Client: What surface does this minibinder cover on its target, an IrrE N-terminal-like domain-containing protein from Bacteroidota?

Target: MKYSQNILNCIVNFLNSINIKIVEEKLPNNTFLPGISIKGNIILMDPEKLKYPGDLLHEAGHIAVTEEKIRPFIGTDKIGSNWPTDGDEIAAILWSYAASHHLNLNLEVVFHPNGYKNDSKWLIAQFSNKNYLGLPLLEWMSLCDKDEFPKMKKWLR

Starting binder: MIVQLKTEGKTAKETAEELKEKFGLDDQFFFAVFLFINRARNSGGKSMKKVLKGKDKDGKEIEAYVVVMKNNNVVMTVDPKEKEEFEKLAKKLQ

Predicted complex (target, then binder):
Amino acid sequence: MKYSQNILNCIVNFLNSINIKIVEEKLPNNTFLPGISIKGNIILMDPEKLKYPGDLLHEAGHIAVTEEKIRPFIGTDKIGSNWPTDGDEIAAILWSYAASHHLNLNLEVVFHPNGYKNDSKWLIAQFSNKNYLGLPLLEWMSLCDKDEFPKMKKWLR
Amino acid sequence: MIVQLKTEGKTAKETAEELKEKFGLDDQFFFAVFLFINRARNSGGKSMKKVLKGKDKDGKEIEAYVVVMKNNNVVMTVDPKEKEEFEKLAKKLQ
């Protein structure tokens, strides 16, 4: 186990508190993110295969920015090929930054070099310098007021 | 215009910045291009193709046809009239 159990517990407790349910389950080796799969508002997590606890916040971002009517279809054939949209992808990333800020996590927990290679530092610098790409989308979704961001007023669209 | 970028020694961000400048993309569309290139580089050596929608710097809506090759080189166009030539080039380069 290469990750802090304290960081994992912090993330899991937060996600459960906003009705994104974390369920432990054995998962295959070929999931898109190690040890993680999503279905509706549920994140399936395999503790034996999980490598990067911050990936839970990334996947939670996709659940959170998905419209409530469509959210139950995440992880099913019914979601369609257009999910997530390019805008939703951007919004989910900014959501995960807001969650990291809320939890007082090191930004490398979510924006780690395995996922972004040499660009991870650049991406962290964008958010650290308050260059919040996607903020109009989160505001349009009624998740925040732009003047209060990264403070969120609501976590689920 | 069809742009081909050799990306050896470049990051996904650097590649996306060149495309942003060549096509005049706004910041949000640049970020969408960056995310797609980054995802394609993590795909385990398979080429990936996508139609991305966004805006140029003047707010004009545009569509980009983008392919990231197995070797991470990128081909992109925003002109639908060049779609057939783009597809031939992308197939040839793999």

Consultant: A mostly helical, hydrophobic patch of Ile90, Ile93, Trp122, Leu123 and Leu133, bordered by Asp86, Asp119, Gly115 and Tyr116. The complexes and binding outcomes are all predicted, not measured. Residues we name from 86 upward are the target's, and lower numbers are the binder's. The baseline is the best design so far.

Client: Leu35 rests against Ile90 and Ile93, Asn42 hydrogen-bonds to Gly115's backbone, and Leu52 grazes Asp86. Would Leu35Val, Asn42Gln and Leu52Tyr compromise the binder's hold?

Consultant: Yes, severely, by prediction. No reliable binding pose emerges, so contacts cannot show which mutation is responsible.

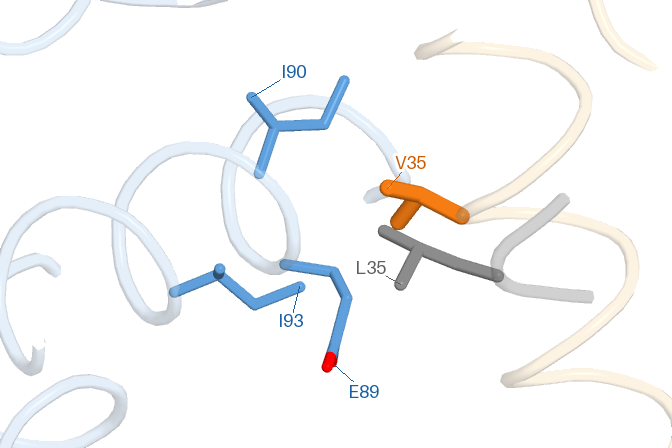
Leu35Val near Ile90 and Ile93, with the old side chain gray, the new one orange and target residues blue. Dashes in these pictures mark polar contacts in a single prediction; the discussion ignores those that don't recur across predictions.

Client: Phe31, on helix 2, sits among Ile90, Trp122, Leu123 and Leu133. Is Phe31Tyr likely to hurt the interaction?

Consultant: No, predicted binding stays about the same, and the baseline stands. Tyrosine keeps those contacts except Trp122, suggesting that the patch tolerates its hydroxyl.

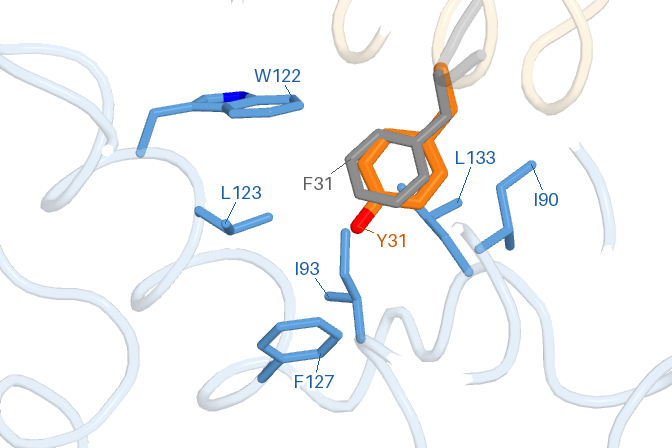
Phe31Tyr among target Ile90, Trp122, Leu123 and Leu133.

Client: Where does a mutant with Phe31Ile, Asn38Ile and Leu52Asn land? Besides the ring in the patch and the leucine near Asp86, it replaces an asparagine that bonds to Gly115's backbone and touches Tyr116.

Consultant: Far below the baseline, with no convincing modelled complex. Losing both aromatic packing and a hydrogen-bonding amide may be why.

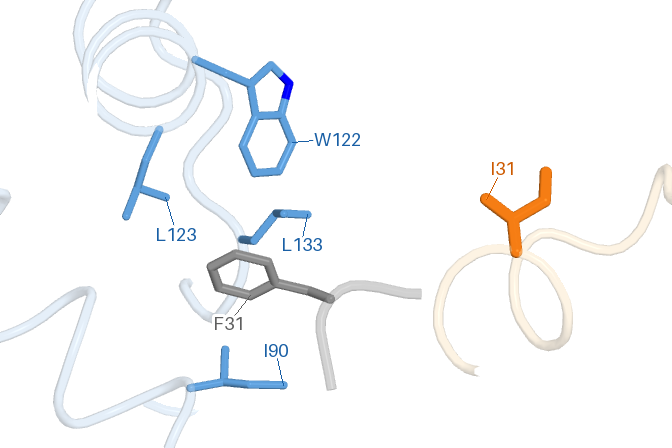
Phe31Ile overlaid on the baseline pose, near target Ile90, Trp122, Leu123 and Leu133.

Client: Would Lys13Val, Glu21Lys and Phe31Tyr be a step backward? Lys13 touches Trp122 and bonds to Asp119 through its backbone, Glu21 has no steady partner, and Phe31 occupies the patch.

Consultant: No, a predicted step forward, and the new baseline. Val13 and Tyr31 retain the old contacts, while Lys21 has no steady ones. Phe34 gains Leu123, and Asn38 trades its Gly115 bond for bonds to Asp119 and Tyr116's backbone. Nonpolar valine may suit Trp122, though its contribution is not isolated.

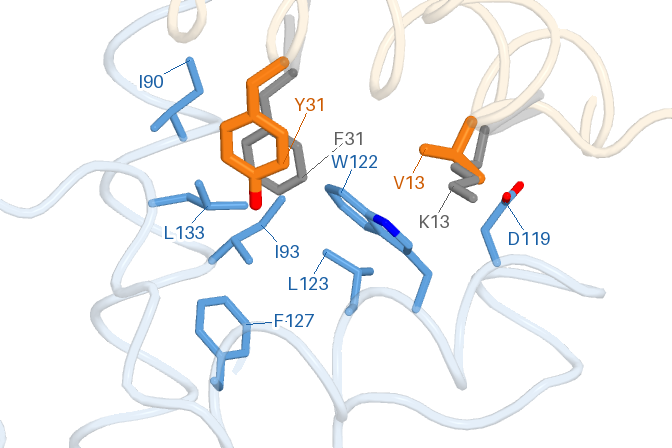
Phe31Tyr and Lys13Val with target Ile90, Asp119, Trp122 and Leu123.

Client: Tyr31 now meets Ile90, Trp122, Leu123 and Leu133. Does reverting it with Tyr31Phe damage the interface?

Consultant: Yes, predicted binding suffers. Phenylalanine loses Trp122. Tyrosine's advantage apparently depends on its surroundings, since the two rings are on par in the starting design.

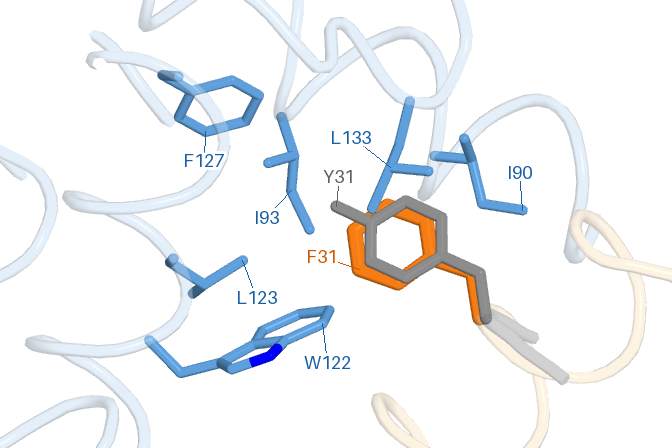
Tyr31Phe beside target Ile90, Trp122, Leu123 and Leu133.

Client: Ala12's backbone bonds to Asp119, Tyr31 fills the patch, and Asn38 bridges Tyr116 and Asp119. Would Ala12Arg, Tyr31Phe and Asn38Tyr loosen the hold?

Consultant: Yes, the predicted loss is large, and no dependable pose remains. A bulky ring probably cannot reproduce Asn38's close hydrogen bonding, though the other mutations may contribute.

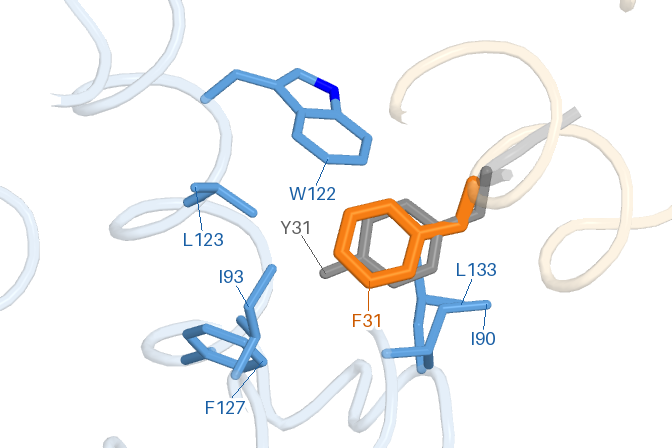
Tyr31Phe with target Ile90, Ile93, Trp122 and Leu123.

Client: Are Tyr31Ile, Phe34Met, Arg39Lys and Lys50Asn likely to hurt? Both rings touch Trp122 and Leu123, while Arg39 and Lys50 form salt bridges with Glu89 and Asp86, respectively.

Consultant: Yes, they are expected to hurt badly. The binder's placement becomes uncertain, plausibly because it loses both rings and the charge facing Asp86.

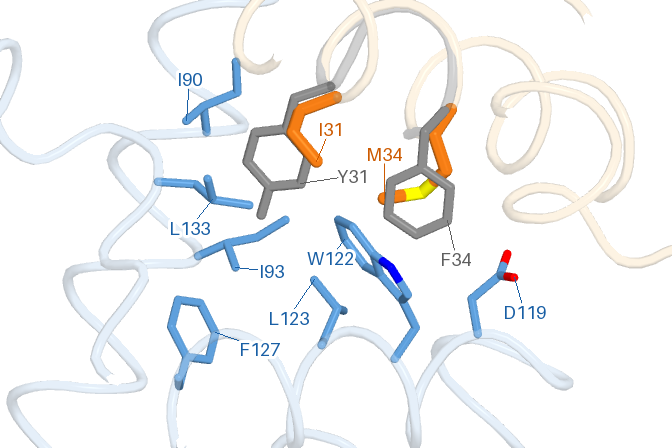
Tyr31Ile and Phe34Met near target Ile90, Asp119, Trp122 and Leu123.

Client: Phe34 lies against Asp119, Trp122 and Leu123, Leu35 against the isoleucines, Asn38 against Tyr116, and Lys50 against Asp86. Where do Phe34Gly, Leu35Trp, Asn38Phe and Lys50Tyr leave the design?

Consultant: Far below the baseline in the predictions, without a credible pose. Glycine may leave a cavity and destabilize helix 2, while the new rings may crowd the interface.

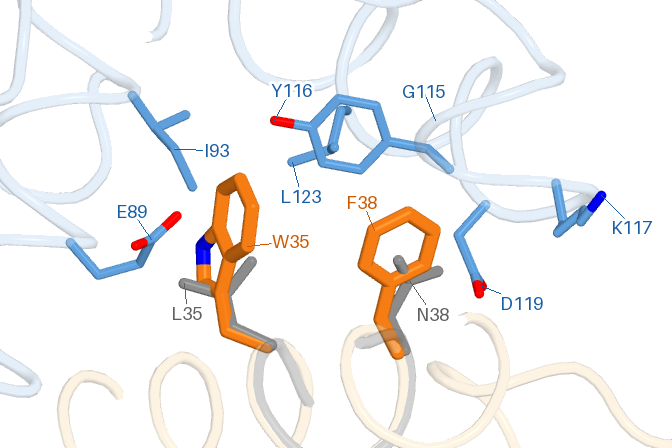
Leu35Trp and Asn38Phe overlaid on the baseline pose, near target Ile93, Tyr116 and Asp119.

Client: Would Val13His, Phe30Val, Tyr31Ile and Phe34Leu set the binder back? All the outgoing side chains touch Trp122.

Consultant: Yes, predicted binding worsens sharply, and no clear arrangement emerges. Smaller aliphatic side chains presumably enclose the tryptophan less well than the rings do.

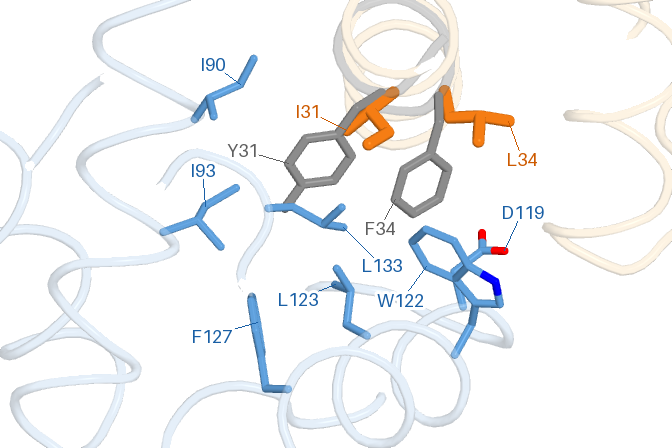
Tyr31Ile and Phe34Leu overlaid on the baseline pose, near target Ile90, Trp122 and Leu123.

Client: Phe30 and Phe34 flank Trp122, and Asn38 bonds to Tyr116 and Asp119. Do Phe30Gln, Phe34Met and Asn38Gln damage the interface?

Consultant: Yes, computed binding suffers greatly. Gln38 keeps the hydrogen bonds, but Gln30 has no steady contact and Met34 retains only Trp122. That points toward lost aromatic packing.

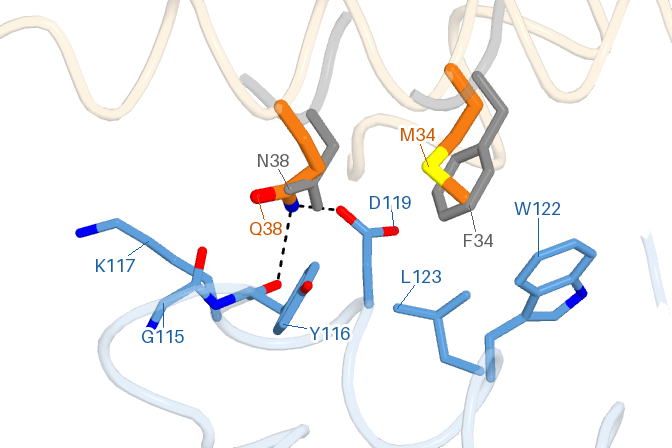
Asn38Gln and Phe34Met with target Tyr116, Asp119, Trp122 and Leu123.

Client: Ala12 bonds to Asp119 through its backbone. Would Ala12Tyr compromise the hold?

Consultant: Yes, the modelled hold is far weaker. That bond survives, but Asn38 loses its hydrogen bonds and Asn42 loses its contact with Lys117. The added bulk may shift the binder along this polar edge.

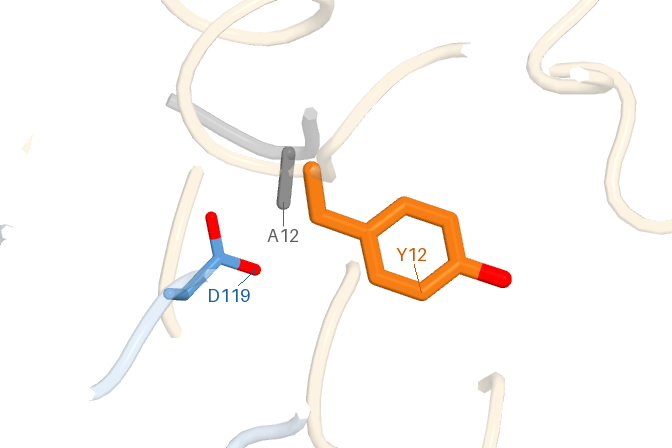
Ala12Tyr beside target Asp119.

Client: Are Tyr31Phe, Asn38Phe and Asn42Glu likely to hurt? Tyr31 sits in the patch, Asn38 bonds to Tyr116 and Asp119, and Asn42 meets Gly115 and Lys117.

Consultant: Yes, predicted binding falls steeply, leaving no trustworthy pose. Phenylalanine's side chain cannot replace an amide's hydrogen bonds, and glutamate may be unwelcome near an acidic surface.

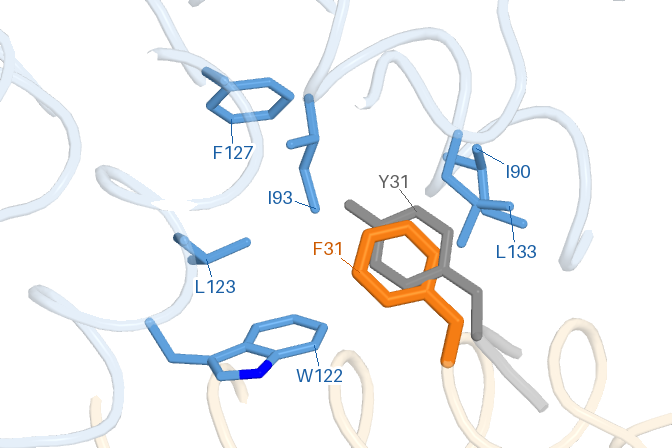
Tyr31Phe amid target Ile90, Trp122, Phe127 and Leu133.

Client: Ala32 only brushes Ile90. Where does Ala32Met land?

Consultant: Above the baseline in predicted binding, so it is carried forward. Met32 lies against Asp86 and Ile90, its long, flexible side chain probably filling space that alanine leaves empty.

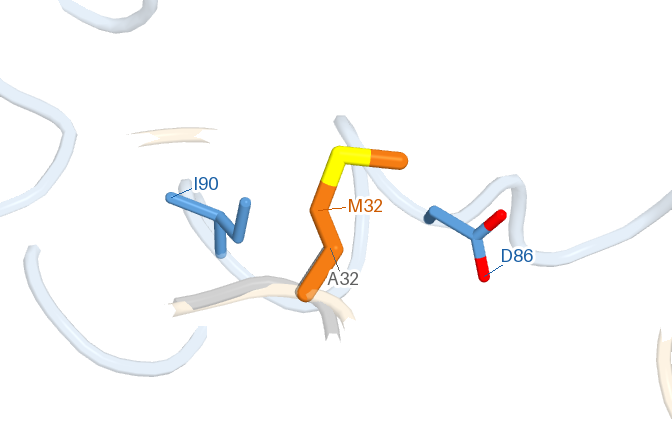
Ala32Met beside target Asp86 and Ile90.

Client: Would Glu14Gln, Asp26Ser, Tyr31Phe and Met32Ala be a step backward? Glu14 and Asp26 lack steady contacts, Tyr31 occupies the patch, and Met32 covers Asp86 and Ile90.

Consultant: Yes, a large predicted one. Gln14 and Ser26 remain unengaged and Phe31 keeps the ring's partners, but Ala32 hardly reaches the target. The two reversions are the likely cause, given their separate comparisons.

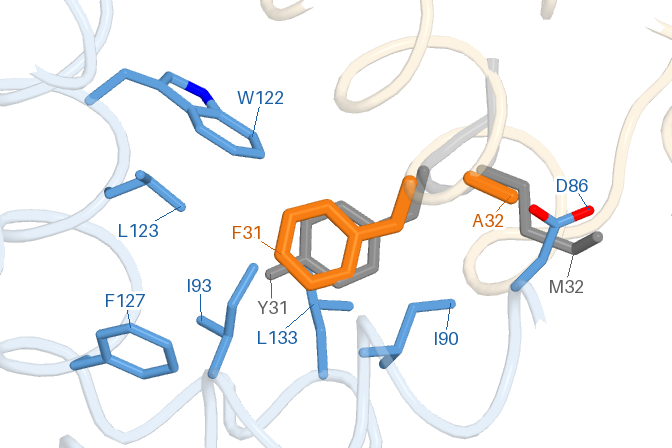
Tyr31Phe and Met32Ala with target Asp86, Ile90 and Trp122.

Client: Do Glu17Lys, Gln28Ile, Val51Lys and Val67Phe damage the interface? Val51 grazes Asp86, and the others have no steady target contact.

Consultant: No, predicted binding benefits, and this mutant becomes the baseline. Lys17 skims Trp122, Ile28 lightly touches Ile90 and Gly134, and Lys51 and Phe67 have no steady partners. Such faint contacts do not explain the gain, although added positive charge might complement the acidic site.

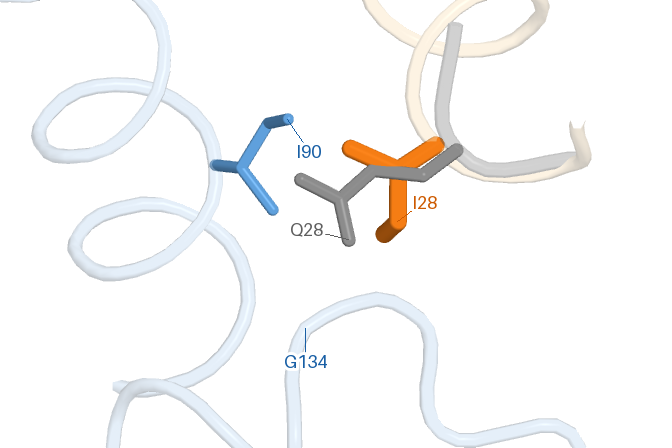
Gln28Ile near target Ile90 and Gly134.

Client: Which design is best overall?

Consultant: That one, predicted to be far better than the start, with a confidently modelled interface. It carries Lys13Val, Glu17Lys, Glu21Lys, Gln28Ile, Phe31Tyr, Ala32Met, Val51Lys and Val67Phe.

Final binder: MIVQLKTEGKTAVETAKELKKKFGLDDIFFYMVFLFINRARNSGGKSMKKKLKGKDKDGKEIEAYVFVMKNNNVVMTVDPKEKEEFEKLAKKLQ

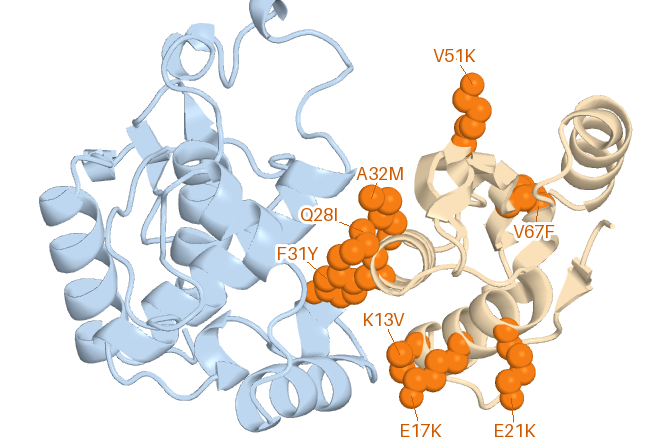
The final complex, with the target pale blue, the binder pale orange and mutated side chains as orange spheres.

Client: What does this target want from a binder?

Consultant: The predictions favor a helix presenting aromatic rings at 30, 31 and 34 around Trp122, with tyrosine at 31 once Val13 and Lys21 are present. Nonpolar Val13, Met32 and Leu35 extend the cover over Trp122, Ile90 and Ile93.

At the polar edge, the favored design bonds to Asp119 through Thr11, the backbone of 12 and 13, and Asn38. Amides at 38 and 42 engage the target's backbone, and positive Lys50 pairs with Asp86.

The predictions argue against bulk at 12 and alanine at 32. They also disfavor removing the rings or putting hydrophobic or aromatic residues at 38, though that evidence comes only from combined mutations.